Interviewer: How does a binder cover exposed aromatic side chains while also satisfying the arginines around them? That is the problem at this site on an ATPase from Actinomycetes.

The target is: MQSYDVVAVSAAPPAAVWTLLLDPQSWPEWSRIDALEPGRSQGLAAGRRDGVGATRAFRTGKVVSKERITALDPLRRFGYEGVENPRMSDYRAAVELRETPGGGTRIRWHGTYLARRGSRLFLPWYLRRFMRSMANGLAEYAATPDVLRGPLERPR

The starting minibinder, of 89 residues, is: GLTPKEIEIKKYFKKLAETLKKAFERSGNENIKFMKELFEAVKDVTPEDLRVVLKFAKMFKENAKDEETKKLLEEAMELLKELIEVKAR

Here is the predicted structure of the unmutated complex.
Amino acid sequence: MQSYDVVAVSAAPPAAVWTLLLDPQSWPEWSRIDALEPGRSQGLAAGRRDGVGATRAFRTGKVVSKERITALDPLRRFGYEGVENPRMSDYRAAVELRETPGGGTRIRWHGTYLARRGSRLFLPWYLRRFMRSMANGLAEYAATPDVLRGPLERPR
Amino acid sequence: GLTPKEIEIKKYFKKLAETLKKAFERSGNENIKFMKELFEAVKDVTPEDLRVVLKFAKMFKENAKDEETKKLLEEAMELLKELIEVKAR
Repeated sequence: MQSYDVVAVSAAPPAAVWTLLLDPQSWPEWSRIDALEPGRSQGLAAGRRDGVGATRAFRTGKVVSKERITALDPLRRFGYEGVENPRMSDYRAAVELRETPGGGTRIRWHGTYLARRGSRLFLPWYLRRFMRSMANGLAEYAATPDVLRGPLERPR
Repeated sequence: GLTPKEIEIKKYFKKLAETLKKAFERSGNENIKFMKELFEAVKDVTPEDLRVVLKFAKMFKENAKDEETKKLLEEAMELLKELIEVKAR
């Protein structure tokens, strides 16, 4: 069993980071994921605030991975698992948020998985780097002016 | 704007990705594909990270089944050594 555990710090408050996690259409905007595949996804929320059970199909290059939200603790923990991934099995992950003293967010992104045969040597090292890029991208994008104003442009 | 050093680093990233793509296409080794993706996706690679990648490239070269894959991985190793020097300056 392999794992990753990466940390990034955002100037954005937890609510801004949380909104991005729930919004699968945003993921290609702040990460190396190329696209959300709605036709291969299941249970996505019309308001772009996905709940437990939402299954998101993300494409990077020619690879499509599907991930299901398994647990949500608002503003604190976003838990999910892999449903389909050609590179790994038994994938379980969580994004944990903690408010920093300055009003920003500490993002901890961690997961465990079994690398498929042929990938066991480089995949663990590669995935730690890829997930660090994901966490940093989320942290940076959440702090952009348009995201910080998102609640003002989306009436309750 | 990019500095001259940043432009040089990007040229190495592009060359590495191209070379590793060819090695993956000939070998089918998924570890080489992931190595290629590092140079396409992750911009914060340190000299220490590159030394790790170099060790993997050497291992994949030594275990490769065909001579063209070995030659491509040797080329990637030389590019990696040069890139480490550029980033360490």

Designer: It has to combine nonpolar packing with polar partners. Every structure and outcome here reflects a computed view of the interface, with nothing measured at the bench. Mutations are always in the binder, and the residues they contact are the target's.

Interviewer: The first trial is V42L with F56W. Loop residue V42 grazes R32, and F56 in helix 3 rests against L121, F122 and W125. Is the change favourable?

Designer: No, it is predicted to be unfavourable. No reliable bound arrangement emerges. Tryptophan may fit poorly, though V42L could also be responsible.

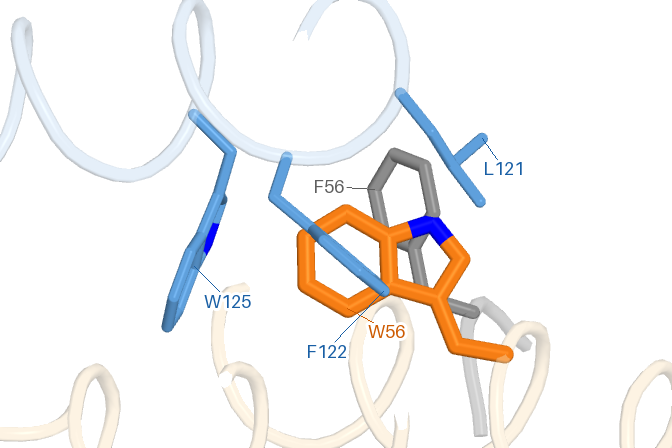
F56W beside target L121, F122 and W125, with the old side chain gray, the new one orange and target residues blue. Here and below, any dashes link polar atoms that lie close in one sampled model; a bond that most other predictions lack is treated as absent in the text.

Interviewer: F34 in helix 2 touches R87, F122, L123 and Y126. D49 in helix 3 touches W125 and forms a salt bridge with R129. Is binding better after F34V and D49Q?

Designer: Predicted binding is worse, and the binder's placement is uncertain. Reduced packing and the lost charge are both plausible causes.

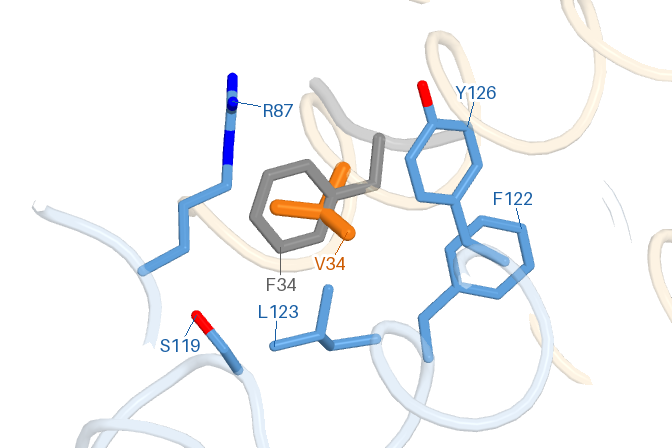
F34V overlaid on the earlier pose, near target R87, F122, L123 and Y126.

Interviewer: Loop residue D44 has a backbone hydrogen bond with R129, and V52 in helix 3 touches W125. How do D44G and V52R affect the favourability of binding?

Designer: It is predicted to stay about level, so neither is kept. Both contacts survive, perhaps because one needs only backbone and arginine's aliphatic stem can supply the other. New contacts elsewhere, including a salt bridge from binder E30 to target R87, bring no clear benefit.

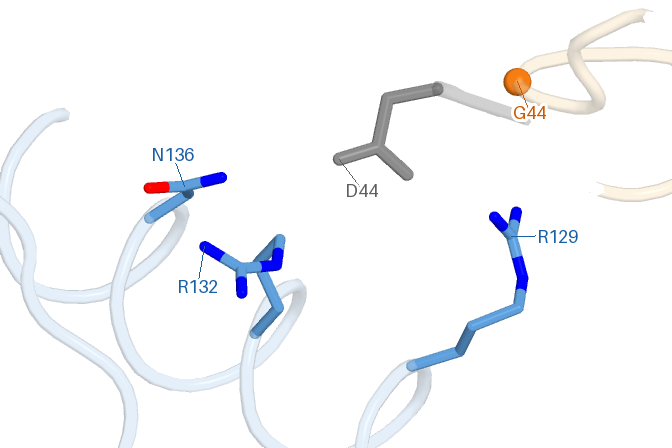
D44G with target R129, R132 and N136.

Interviewer: Are F34I and D44S favourable, given F34's place against F122 and Y126 and D44's bond to R129?

Designer: Yes, the prediction is favourable, making this the best design so far. I34 keeps the same partners and S44 keeps the backbone bond. Binder N31 adds hydrogen bonds to the backbone of target G118 and L121. Isoleucine may let helix 2 settle better, but neither mutation is tested alone.

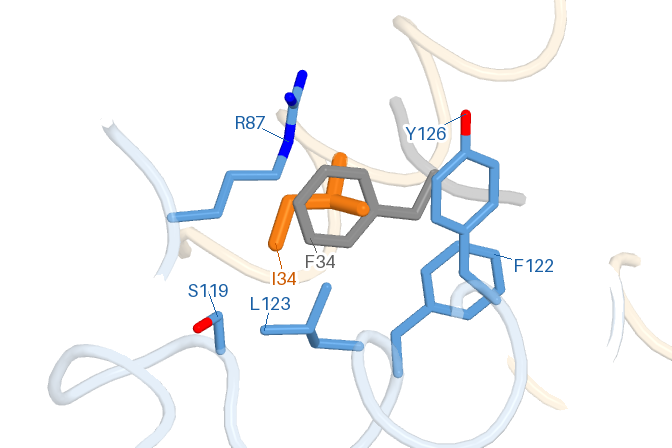
F34I among target R87, F122, L123 and Y126.

Interviewer: With I34 and S44 carried forward, is binding better after E37L and D49L? E37 in helix 2 forms a salt bridge with R87, as D49 does with R129.

Designer: No, it is computed to be far worse, with no dependable pose. Leucines cannot replace those charge pairs, which probably matters.

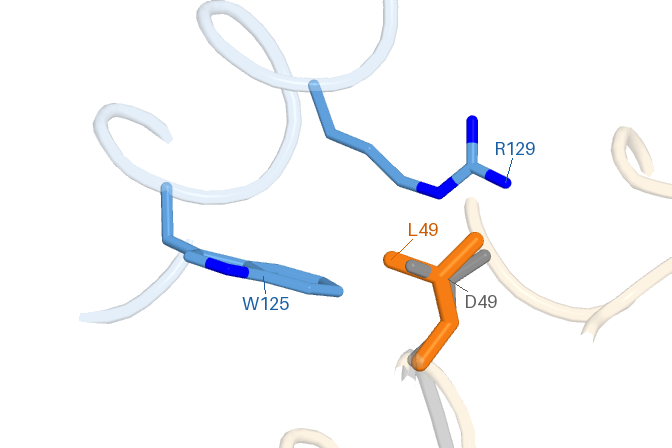
D49L overlaid on the earlier pose, beside target W125 and R129.

Interviewer: In helix 2, N31 hydrogen-bonds to the backbone of G118, L121 and F122, while E40 has no lasting contact. What do N31S and E40L do to affinity?

Designer: Predicted affinity goes down, and the complex is poorly defined. Serine may be too short to reproduce asparagine's bonds.

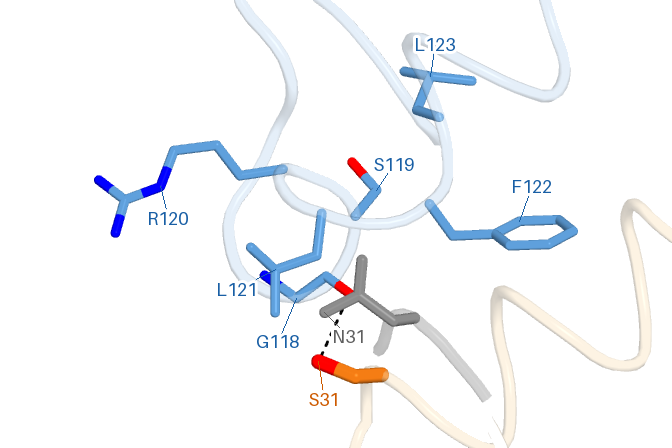
N31S beside target residues G118 through L123.

Interviewer: E37V and D49S replace the acids paired with R87 and R129. Is that favourable?

Designer: No, it is modelled as strongly unfavourable, without a trustworthy placement. Smaller neutral residues fare like the leucines, which suggests that charge matters.

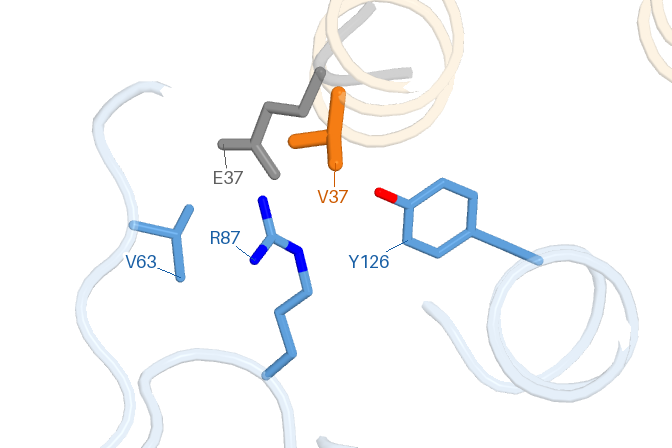
E37V overlaid on the earlier pose, near target V63, R87 and Y126.

Interviewer: Is binding better after N31W and I34H? N31 holds the backbone around G118, and I34 lies against F122, L123 and Y126.

Designer: It is expected to be far worse, and no clear interface appears. Tryptophan cannot copy the amide's hydrogen bonding, and histidine may suit the neighbouring patch poorly.

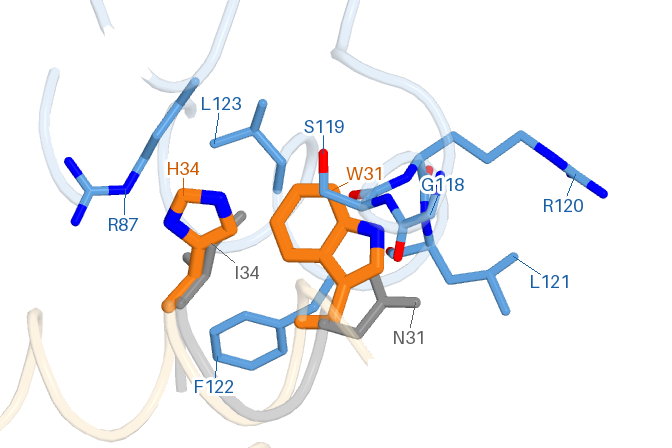
N31W and I34H overlaid on the earlier pose, with target R87 and G118 through L123.

Interviewer: How does affinity respond to F56R and A57V? F56 covers L121, F122 and W125, while its helix neighbour A57 has no stable contact.

Designer: It drops sharply in the prediction, leaving the contacts unresolved. Placing a charge against that hydrophobic surface is probably costly.

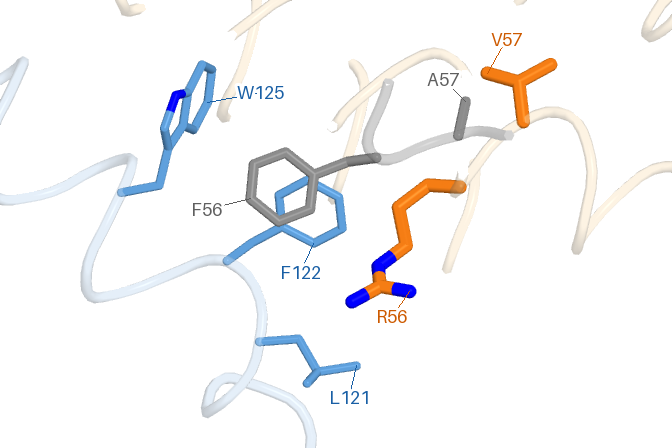
F56R and A57V with target L121, F122 and W125.

Interviewer: L38 in helix 2 touches Y126. Is L38K favourable together with F56L, which removes the ring facing F122 and W125?

Designer: No, the computed binding is far worse, with no settled pose. Lysine may bury a charge, and leucine may cover less surface than phenylalanine.

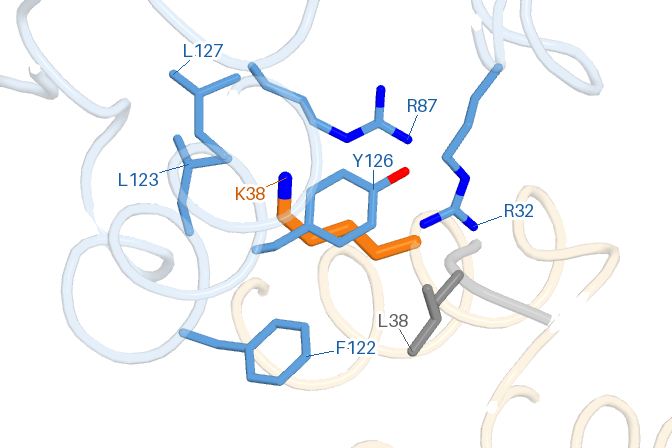
L38K overlaid on the earlier pose, near target R32, R87, F122 and Y126.

Interviewer: Does binding improve with L38E and A41W? L38 meets Y126, and A41, a turn along, just brushes R32, T60 and G61.

Designer: No, it is predicted to be far worse, and the binder cannot be placed reliably. Either charge at position 38 may spoil the packing, though tryptophan could also crowd the target.

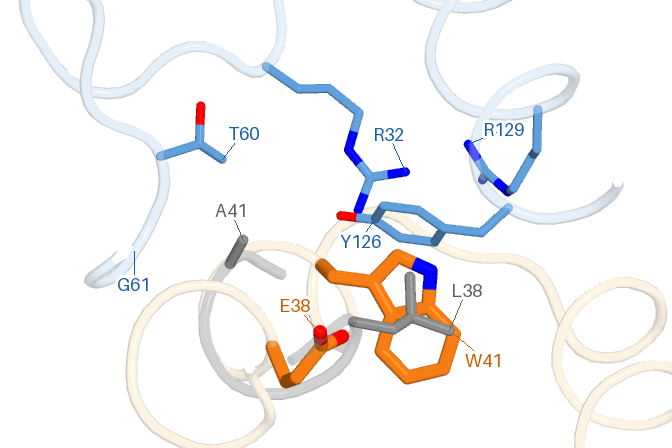
A41W and L38E overlaid on the earlier pose, near target R32, T60, G61 and Y126.

Interviewer: What happens to affinity with I34V and D49Q, where I34 touches F122, L123 and Y126 and D49 pairs with R129?

Designer: Modelled affinity falls steeply, with no convincing arrangement. This echoes the same substitutions in the starting design, and again lost bulk cannot be separated from lost charge.

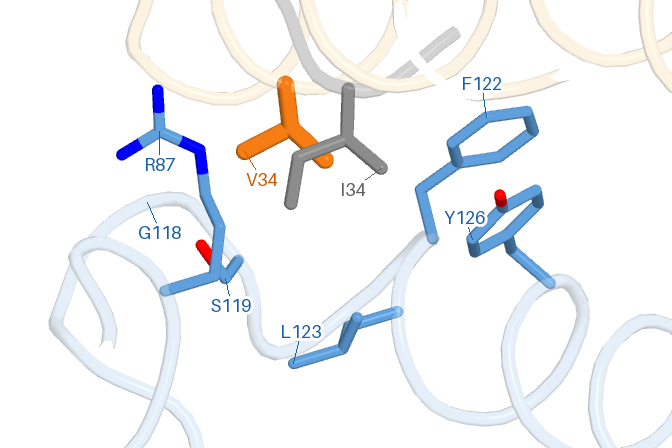
I34V among target R87, F122, L123 and Y126.

Interviewer: Are E40R and D49A favourable? E40 lacks a regular partner, and D49 contacts W125 and R129.

Designer: No, they are predicted to be very unfavourable, and the pose is uncertain. Losing the salt bridge while making the binder more positive probably suits this arginine-rich site badly.

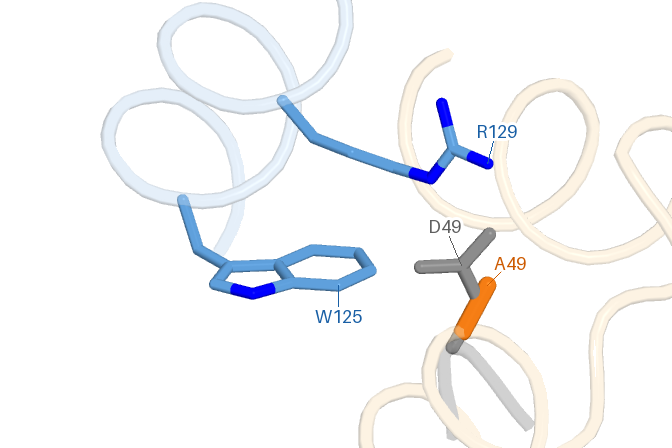
D49A overlaid on the earlier pose, beside target W125 and R129.

Interviewer: Is binding better after D49Q and V52I? Both old residues touch W125, and D49 pairs with R129.

Designer: It is computed to be far worse, with no contacts to trust. V52I is conservative, so I suspect the missing carboxylate.

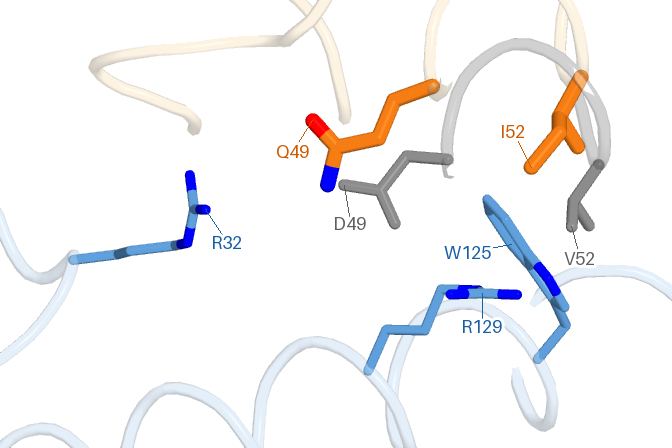
D49Q and V52I with target R32, W125 and R129.

Interviewer: I34 touches R87, F122, L123 and Y126, and loop residue V45 scarcely reaches R129. How do I34T and V45I affect affinity?

Designer: Predicted affinity rises greatly, and both enter the best design so far. T34 keeps those partners except R87, and I45 has no persistent contact. Binder E37 and L38 gain packing against target V63 and F122 respectively, while S44 loses its bond to R129. These contacts don't explain so large a gain.

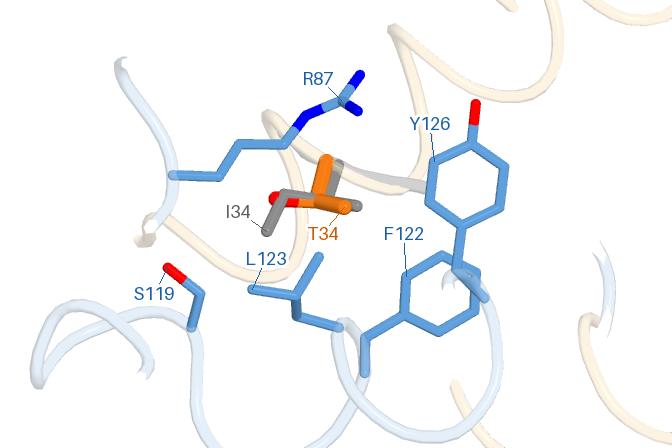
I34T among target R87, F122, L123 and Y126.

Interviewer: From there, are T34I and D49E favourable? T34 touches F122, L123 and Y126, while D49 meets W125 and pairs with R129.

Designer: Yes, they are predicted to be favourable, and both are kept. I34 regains R87, E49 retains the salt bridge and adds packing against R129, and S44 recovers its backbone bond. Glutamate's reach may help, though either mutation could contribute.

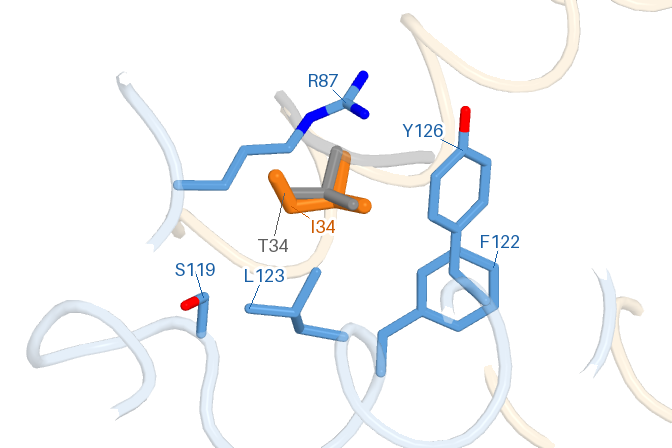
T34I among target R87, F122, L123 and Y126.

Interviewer: Binder loop residue K43 forms a salt bridge with target D34, as E49 does with R129. Is binding better after K43N and E49Q?

Designer: No, modelled binding is worse. N43 and Q49 both hydrogen-bond to R129, and Q49 keeps its packing, but E37 loses contact with V63. Neutral hydrogen bonds apparently don't make up for the salt bridges.

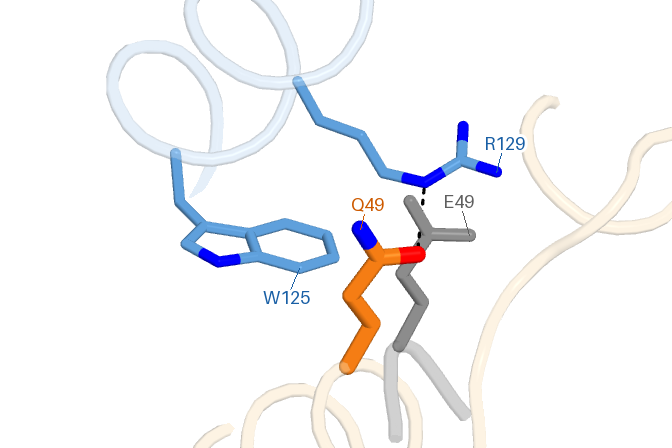
E49Q beside target W125 and R129.

Interviewer: Which design is best overall?

Designer: The one carrying F34I, D44S, V45I and D49E. It is predicted to bind far better than the start, with a confidently modelled interface.

Its sequence is: GLTPKEIEIKKYFKKLAETLKKAFERSGNENIKIMKELFEAVKSITPEELRVVLKFAKMFKENAKDEETKKLLEEAMELLKELIEVKAR

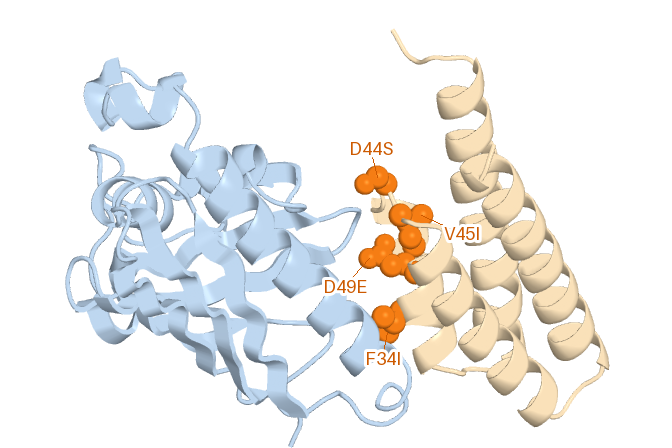
The final complex, with the target pale blue, the binder pale orange and side chains that differ from the start as orange spheres.

Interviewer: What does this target want from a binder?

Designer: The predictions favour nonpolar cover for target L121, F122, L123, W125 and Y126, supplied by binder I34, M35, L38, V52, V53, F56 and F60. Position 34 also accommodates threonine, and position 44 can vary, probably because it bonds through backbone.

Around that patch, they favour asparagine at binder position 31 for the target's backbone, an acid at 37 for R87, an acid at 49 for R129, and possibly lysine at 43 for target D34. They argue against neutralising those acids, replacing N31 or F56, or putting charge at 38, and perhaps against bulk at 41. Because the mutations come in pairs, each single-position preference remains an inference.